# Side-chain changes in a nanobody against an Arm DNA-binding domain

The target was an Arm DNA-binding domain-containing protein from Pseudomonadota.

Target sequence: MALTARQVETARPKEKDYKLSDERGLYLLVKTTGARYWRLKYRIAGKEKKLALGVYPDVSLAEARIKRVKR

Starting nanobody, numbered sequentially along the chain: QVQLVESGGGLVQAGGSLRLSCAASGSTSGINAMGWYRQAPGKQRELVAVILNFRRTNYADSVEGRSTISSDNAKNTVYLQLSSLKPEDTAVYYCNAESEPSVEDDDIKNYWGQGTQVTVSS

The predicted pose of the binder on its target:
């Protein structure tokens, strides 16, 4: 299910890093510090790779989705 | 690479104050978060305070109201002001910096200082 802007804004740090998944490989990595990183998971030659798309809130959910398309 | 240098630790009496400093040098342009952890003897390292994007701060419950993290963005330096210190605050305090990866390097990197001792006597 796709993320909402509110889910992203209200994501709280936990004891361990965790991910909030959007669609088509985009996710928000939430660090124990509260830092929130946009990452794009994709596959190349059978290997899973991760691309950094920026840091929330400097990069919004809408901007992260745009960056996902441009990959 | 990023190098972190802590300073400001020492011996202080209960109720006293200290200001810790951490200066980052090297490839600092990607640093997104800086903060302080501490480790008392026999305990796990725990977060004390962090400043994100040089703007937003988060504090551990144990030090909230008794600590202030701040930054000087131009110098890639963060400060931790500790006040109303208790013997329970005795620990080695470590500076941490977290770097957002670039397009060429897809890993988030964490850098640690060597630590500065804070000792609070009763």
């Amino acid at each position: 299910m796709a993320l909402t802007a509110r889910q992203v804004e209200t994501a709280r740090p936990k004891e361990k890093d965790y991910k909030l998944s959007d669609e088509r490989g985009l996710y928000l990595l939430v660090k124990t510090t509260g830092a929130r990183y946009w990452r794009l998971k994709y596959r190349i030659a059978g290997k899973e790779k991760k691309l950094a798309l920026g840091v929330y809130p400097d990069v919004s959910l809408a901007e992260a989705r745009i960056k996902r398309v441009k990959r | 690479q990023v190098q972190l240098v802590e300073s400001g630790g020492g011996l202080v009496q209960a109720g006293g104050s200290l200001r810790l400093s951490c200066a980052a040098s090297g490839s600092t342009s990607g640093i997104n978060a800086m903060g302080w952890y501490r480790q008392a003897p026999g305990k796990q390292r725990e977060l004390v305070a962090v400043i994100l994007n040089f703007r937003r701060t988060n504090y551990a419950d144990s030090v909230e109201g008794r600590s202030t993290i701040s930054s000087d963005n131009a110098k890639n330096t963060v400060y931790l002001q500790l006040s109303s210190l208790k013997p329970e605050d005795t620990a080695v305090y470590y500076c941490n910096a977290e770097s957002e990866p670039s397009v060429e390097d897809d890993d988030i990197k964490n850098y640690w200082g060597q630590g500065t001792q804070v000792t609070v006597s009763s």

All structures and outcomes below were computed, and none was tested by experiment.

1. The variant Asn32Asp/Leu52Val/Pro101Ser was a poorer predicted binder than the starting sequence, which remained the parent. In CDR1, Asn32 had hydrogen-bonded to the target's Tyr37 and lain against that residue and Val55. Leu52 in CDR2 had covered target residues Thr33 to Ala35, and Pro101 in CDR3 had met the target's Ala52. The variant could not be placed reliably. A new charge, a shorter side chain and a looser loop may each have contributed.

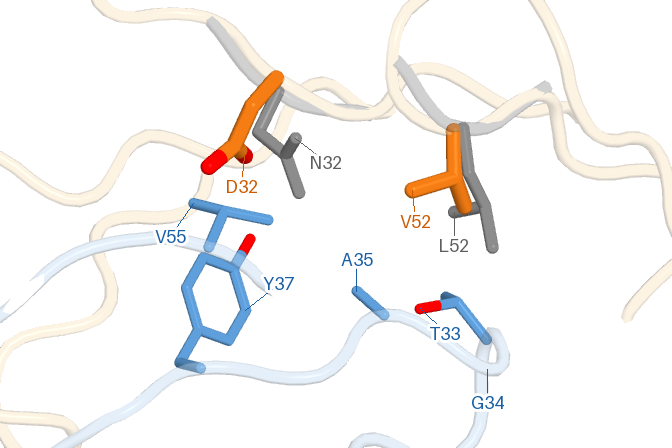
Leu52Val and Asn32Asp laid onto the parent's pose near target Thr33, Ala35, Tyr37 and Val55, with old side chains gray, new ones orange and target residues blue. Throughout, dashed lines are the polar contacts of just the one model drawn; the text goes by what most predictions agree on, which may be fewer bonds.

2. With Glu100Phe in CDR3, predicted affinity rose. The glutamate had rested on the target's Tyr37, Gly54 and Val55, with a hydrogen bond to the Gly54 backbone. Phenylalanine gave up that bond but kept those neighbours and reached Arg39 and Ala52 as well. A ring probably suited this largely nonpolar patch better than a carboxylate, which is costly to strip of water. Elsewhere, binder Asp105 gained a salt bridge to target Lys49, and binder Ile108 met target Arg39. This variant became the parent sequence.

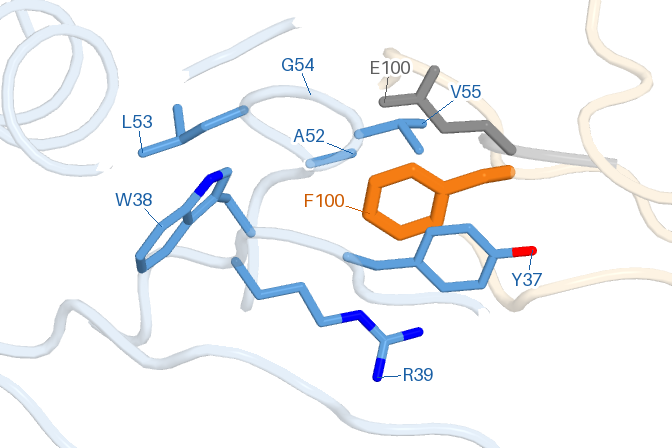
Glu100Phe with target Tyr37, Arg39, Ala52, Gly54 and Val55.

3. Glu98Ala/Glu104Asp/Asp105Tyr, all in CDR3, was expected to be a much weaker binder. Glu98 had formed a salt bridge with the target's Lys31 and a hydrogen bond with its Tyr37, neither of which an alanine side chain can make. Tyrosine removed the charge that had paired with target Lys49, and aspartate shortened a side chain lying on target Leu51. No dependable complex emerged, perhaps because both ion pairs were removed together.

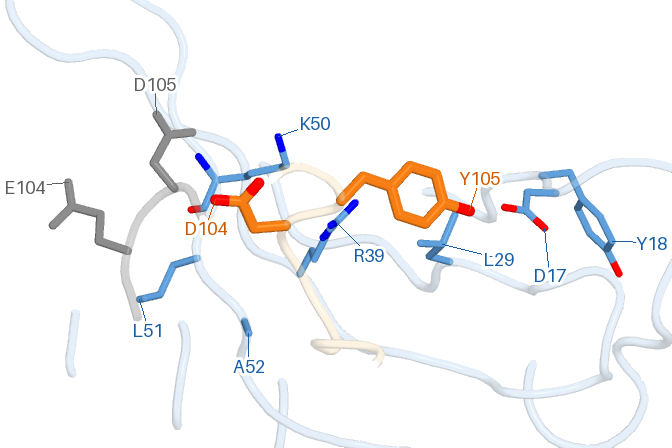
Asp105Tyr and Glu104Asp laid onto the parent's pose, with target Arg39, Lys50, Leu51 and Ala52.

4. Predicted binding fell sharply for Phe100Asn/Glu104Asp/Asp105Ser, and the model settled on no clear arrangement. A small polar amide was unlikely to replace the ring's broad contact with the target around Tyr37 and Val55. The changes at 104 and 105 also altered the residues that had met target Leu51 and Lys49, so the causes could not be separated.

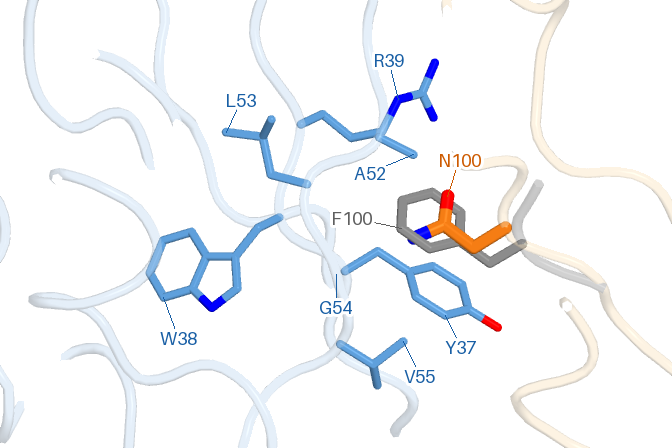
Phe100Asn with target Tyr37, Arg39, Ala52, Gly54 and Val55.

5. Phe100Asn/Asp105Ser/Lys109Tyr was far less likely to bind, by the model. Its position on the target was again uncertain. Lys109 in CDR3 had made no lasting contact, and Glu104 was intact this time. The likeliest cause therefore lay in the changes shared with variant 4, which removed the Phe100 ring and the charge paired with target Lys49.

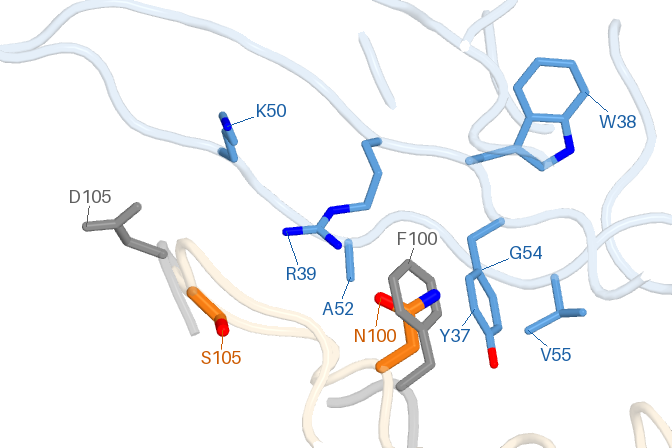
Phe100Asn and Asp105Ser with target Tyr37, Arg39, Lys50, Ala52 and Val55.

6. The combination Asn58Leu/Ser102Gln/Ile108Gln gave a much poorer predicted binder, with no trustworthy placement. Asn58 in CDR2 had hydrogen-bonded to the backbone of target Thr33, which a leucine side chain cannot do. In CDR3, Ile108 had lain against target Tyr37 and Arg39, whereas Ser102 only grazed target Ala52. Putting a nonpolar group at a polar contact, and a polar group at a nonpolar one, plausibly harmed both.

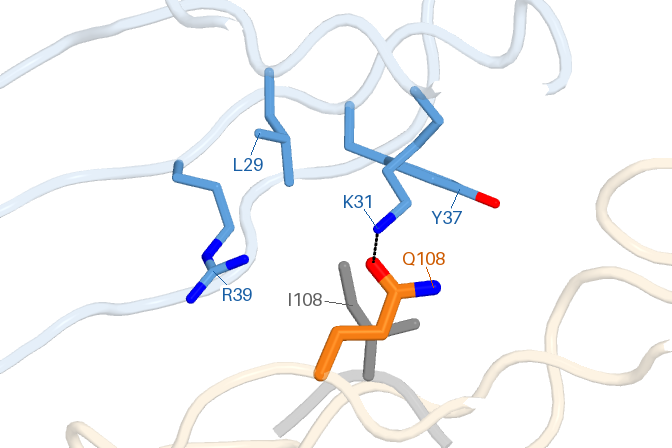
Ile108Gln with target Leu29, Lys31, Tyr37 and Arg39.

7. For Ala33Glu/Arg55Ile/Phe100Lys, predicted affinity dropped steeply. Ala33 in CDR1 had sat at the edge of the target's Tyr37, and Arg55 in CDR2 had formed a salt bridge with the target's Asp58. The variant removed that pairing, put a charge beside the tyrosine and replaced the Phe100 ring with a cation near target Arg39. Any of these could have explained why no convincing complex was found.

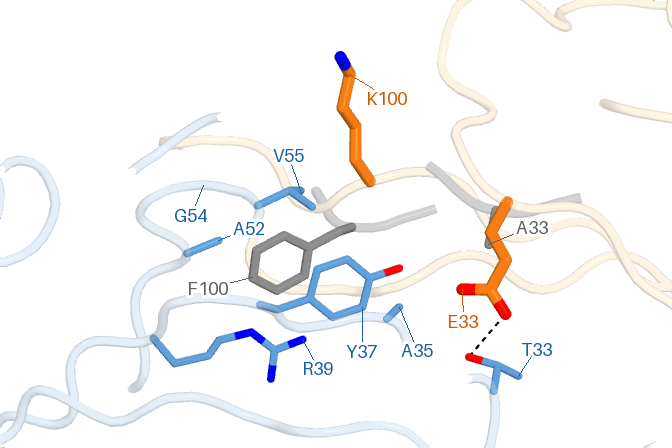
Phe100Lys and Ala33Glu with target Thr33, Tyr37, Arg39, Ala52 and Val55.

8. The single change Ile108Val made predicted binding weaker. Isoleucine had touched both Tyr37 and Arg39 of the target, while valine reached only Tyr37. The two side chains are both nonpolar and branched at the beta carbon, so the extra reach of one carbon appeared to matter.

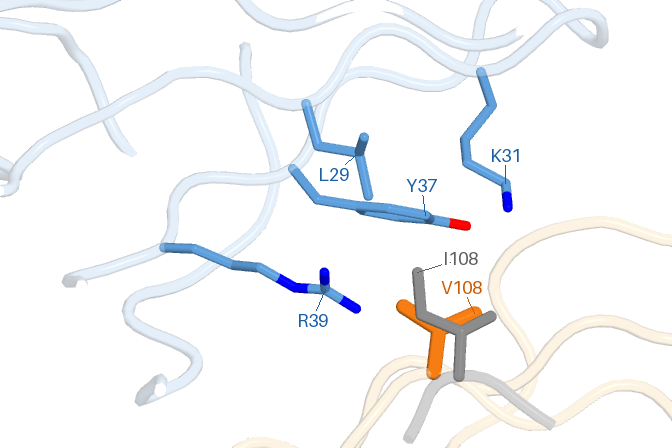
Ile108Val with target Leu29, Lys31, Tyr37 and Arg39.

9. Val50Pro/Leu52Ile/Asn58Arg, all in CDR2, was expected to be a stronger binder. Proline kept valine's contact with target Thr33, while isoleucine stayed on target Gly34 and Ala35 but left Thr33. The longer Arg58 retained the hydrogen bond to the Thr33 backbone, added one to the backbone of target Thr32 and lay against target Pro13. The binder's framework residue Leu47 also came to rest on Thr33. A fuller grip on this target loop may have been responsible, although no change was tested alone. All three were carried into the new parent sequence.

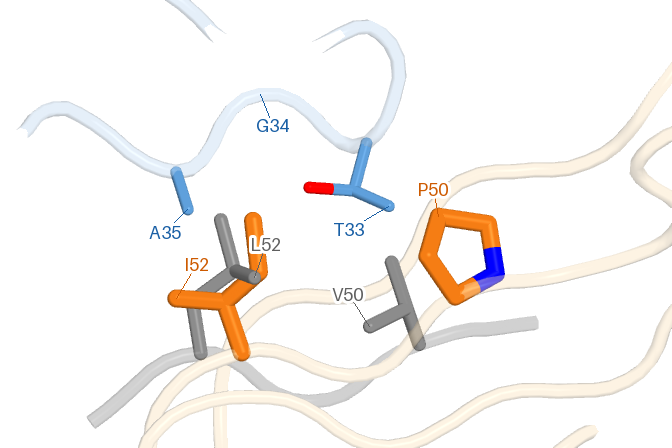
Leu52Ile and Val50Pro with target Thr33, Gly34 and Ala35.

10. With Asn32Gly/Arg58Asn/Phe100Glu, predicted binding was far weaker and the binder's location was unresolved. Two changes restored starting residues, giving up the arginine that reached target Pro13 and Thr32 and the ring that spanned Tyr37 and Ala52 to Val55. Glycine also removed the side chain that hydrogen-bonded to target Tyr37. Since Asn58 and Glu100 had supported a complex in the starting design, the loss of Asn32 may have added to the damage.

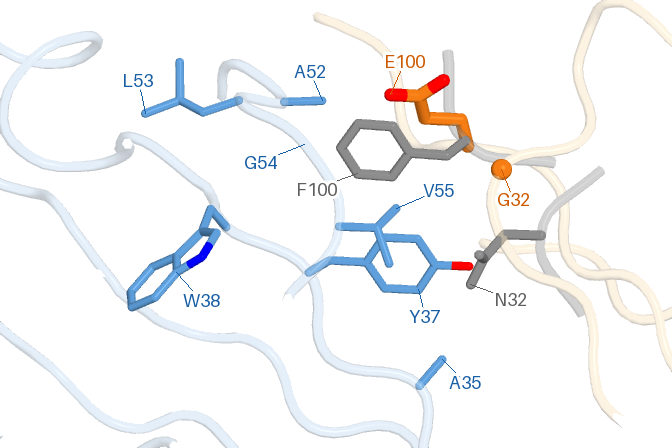
Phe100Glu and Asn32Gly with target Tyr37, Ala52, Gly54 and Val55.

11. Glu104Pro left predicted affinity about the same. In this parent, the glutamate had lain against target Leu51 and Arg71 and formed a salt bridge with the arginine. Proline made no persistent contact, but the loop appeared to compensate. Binder Asp105 took over the salt bridge, Asp106 made a backbone hydrogen bond with target Ala52, and Ile108 also met Ala52, although Phe100 lost contact with target Tyr37. The change was not retained.

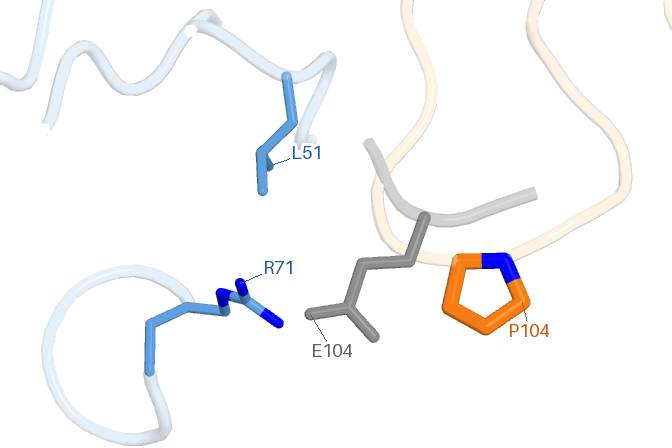
Glu104Pro with target Leu51 and Arg71.

12. Ser99Arg/Val103Asn/Glu104Pro was a much better predicted binder. CDR3 positions 99 and 103 made no regular contact with the target before or after. Pro104 gave up the salt bridge to target Arg71, but now rested on Leu51 and formed a backbone-to-backbone hydrogen bond with Ala52. Binder Asn32 lost its contact with target Val55. Because proline alone had made little difference, the gain seemed to need Arg99, Asn103 or both, perhaps through the shape of the loop. The contacts did not explain its size. This variant became the parent sequence.

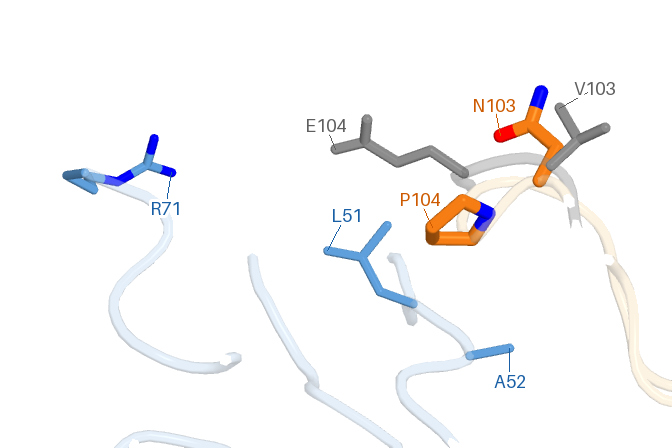
Glu104Pro and Val103Asn with target Leu51, Ala52 and Arg71.

13. Predicted affinity fell a long way with Pro50Ser/Phe100Tyr/Ile108Phe. Ser50 stayed on target Thr33 and added a hydrogen bond to its backbone. Tyr100 kept most of the ring's contacts and hydrogen-bonded to the target backbone from Ala52 to Gly54, while Phe108 reached beyond Tyr37 to Leu29 and Arg39. The binder's own Tyr37 and Glu98 gained hydrogen bonds to target Thr32 and Thr33, respectively, but Pro104 left target Leu51. The added contacts did not account for the outcome. Burying polar groups or shifting CDR3 may have cost more than they returned.

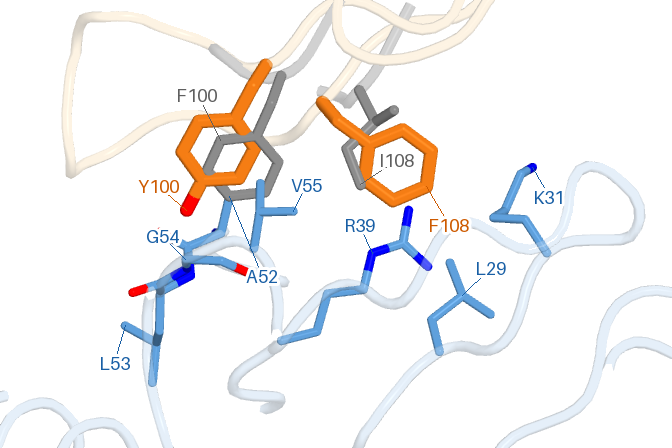
Phe100Tyr and Ile108Phe with target Leu29, Arg39, Ala52, Leu53 and Gly54.

14. By the model, Ala33Ile/Asp107Tyr/Ile108Phe was much less likely to bind, and it had no well-defined position. Ala33 and Ile108 had both bordered target Tyr37, and Asp107 in CDR3 had brushed target Lys50. Every replacement was larger, so crowding around the tyrosine was a possible cause, as was the loss of a negative charge near the lysine.

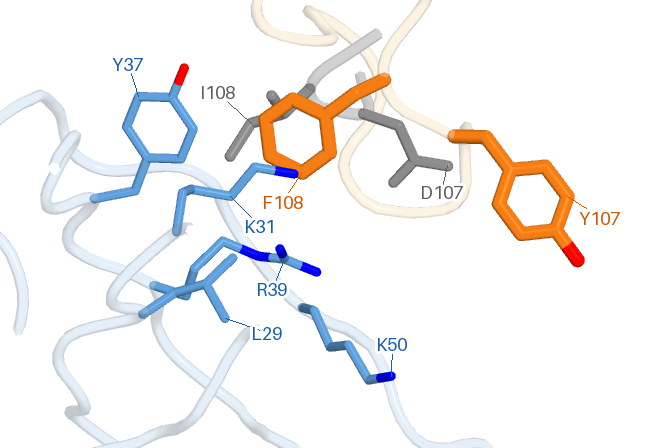
Ile108Phe and Asp107Tyr with target Leu29, Lys31, Tyr37, Arg39 and Lys50.

15. Glu98Phe by itself was expected to be a far weaker binder, and no reliable complex was obtained. Glu98 had lain against the target's Lys31 and Tyr37, forming a salt bridge with the first and a hydrogen bond with the second. Phenylalanine could do neither. The same exchange had been favorable at position 100, but here the carboxylate had a complementary charge to pair with and was probably serving as an anchor.

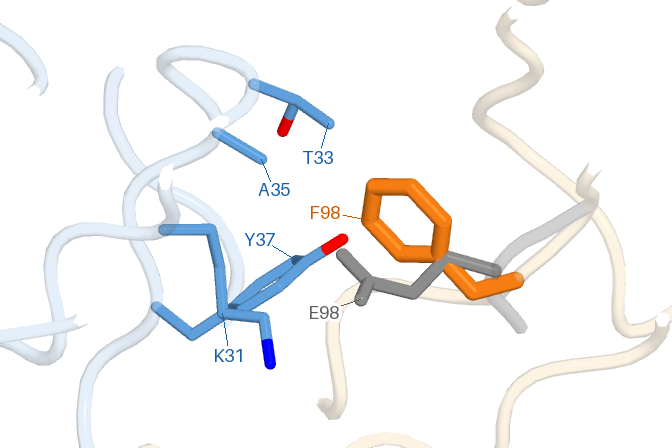
Glu98Phe laid onto the parent's pose, with target Lys31, Thr33, Ala35 and Tyr37.

16. The variant Pro50Thr/Arg56Met/Glu98Tyr showed much weaker predicted binding and could not be docked with confidence. In CDR2, Pro50 had rested on target Thr33, while Arg56 only skimmed target Pro57. Tyrosine at 98 could still form hydrogen bonds but offered no charge to target Lys31. That loss was a plausible cause in light of variant 15, though the other changes may have contributed.

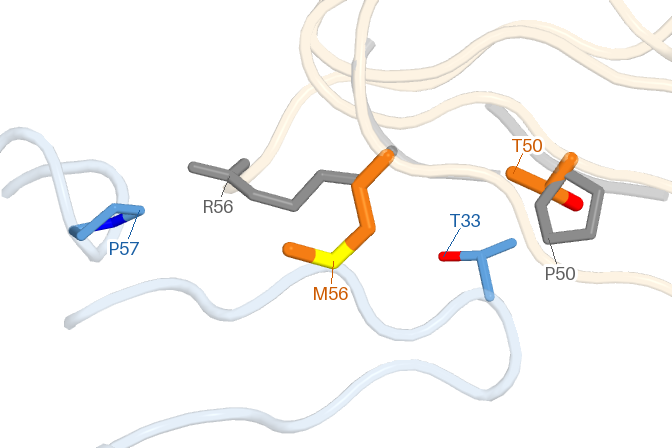
Arg56Met and Pro50Thr laid onto the parent's pose, with target Thr33 and Pro57.

17. Asn32Gln/Phe100Leu/Ile108Leu proved a far poorer predicted binder. Gln32 touched target Tyr37 and Val55 but lacked asparagine's hydrogen bond to the tyrosine. Leu100 kept Tyr37 and Val55 and lost the stretch from Ala52 to Gly54, while Leu108 added target Lys31 to its Tyr37 contact. Binder Pro101 also left target Ala52, and Asp105 gained a hydrogen bond to target Tyr42. These conservative changes suggested that exact length and shape mattered as well as chemical class.

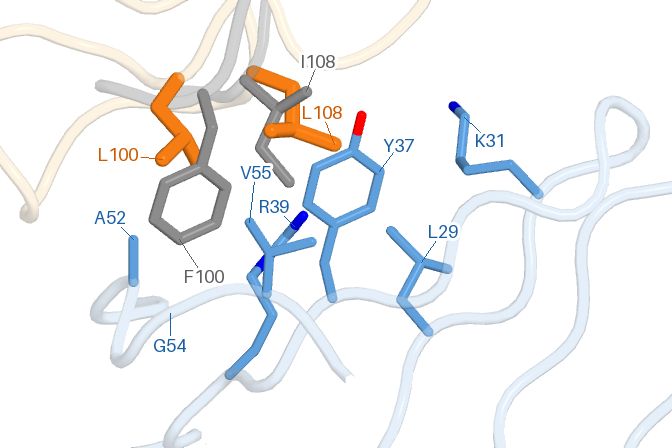
Phe100Leu and Ile108Leu with target Lys31, Tyr37, Ala52, Gly54 and Val55.

18. Predicted binding was essentially unchanged by Asp105Leu. In this parent, the aspartate made only glancing contact with target Tyr42 and Leu51 and no longer had a salt bridge. Leucine settled against Leu51 without evident benefit, suggesting a tolerant position at the rim. The parent sequence was kept.

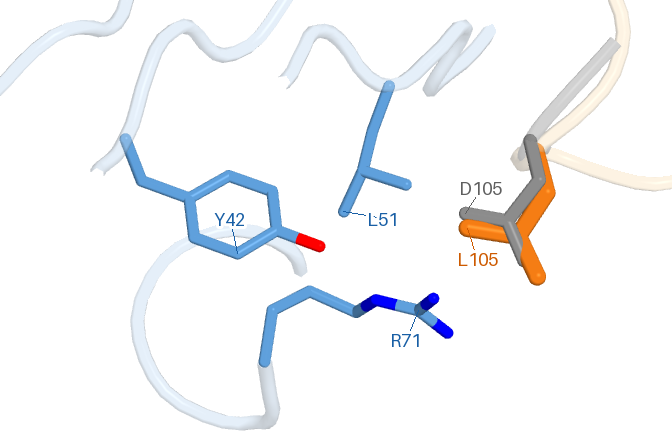
Asp105Leu with target Tyr42, Leu51 and Arg71.

19. Arg56Ile was neither a better nor a poorer predicted binder to any clear degree. Arginine had scarcely reached target Pro57, and isoleucine made no consistent contact, so this CDR2 side chain probably contributed little. The change was not carried forward.

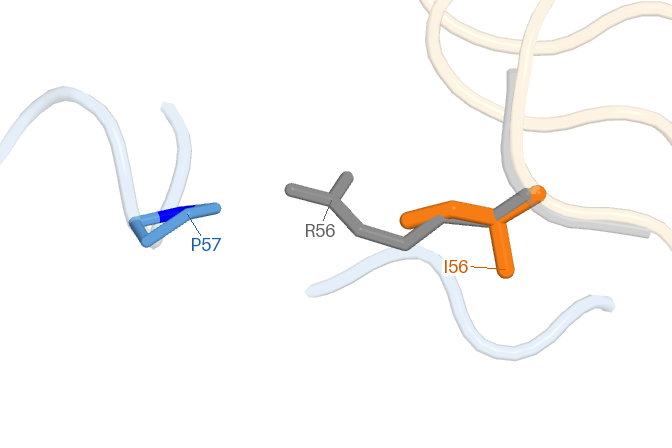
Arg56Ile with target Pro57.

The best design overall was variant 12, which carried Val50Pro/Leu52Ile/Asn58Arg/Ser99Arg/Glu100Phe/Val103Asn/Glu104Pro. It was expected to be a much stronger binder than the starting nanobody, and its interface was modelled with confidence.

Final sequence: QVQLVESGGGLVQAGGSLRLSCAASGSTSGINAMGWYRQAPGKQRELVAPIINFRRTRYADSVEGRSTISSDNAKNTVYLQLSSLKPEDTAVYYCNAERFPSNPDDDIKNYWGQGTQVTVSS

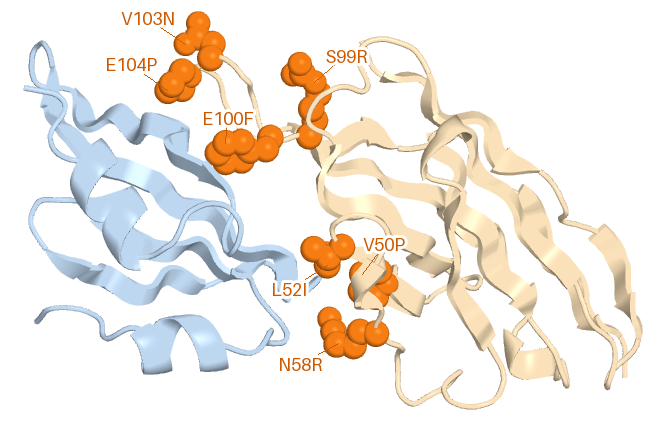
The final complex, with the target pale blue, the binder pale orange and the side chains that differ from the start as orange spheres.

The predictions favored a binder that surrounded the target's Tyr37. The clearest preferences, each isolated by a single change, were for a glutamate at 98 paired with target Lys31 and Tyr37, a phenylalanine at 100 covering Tyr37 and the strand from Ala52 to Val55, and isoleucine over valine at 108. The small amide of Asn32 supplied another hydrogen bond to the tyrosine.

On one side, the favored design held the target's Thr32 to Ala35 turn with nonpolar Leu47, Pro50 and Ile52, and with Arg58 as a long hydrogen-bond donor to the backbone. On the other, Pro101 and Pro104 lay along target Ala52 and Leu51, with Pro104 bringing a predicted gain only in the company of Arg99 and Asn103. Positions 56 and 105 each tolerated a nonpolar replacement.

The predictions argued against removing the charge at 98 or shortening the side chain at 108. They also disfavored every combination that replaced Phe100 or Asn32, or that enlarged residue 33 or put a ring at 108 beside the target's Tyr37, even where the result was more contacts.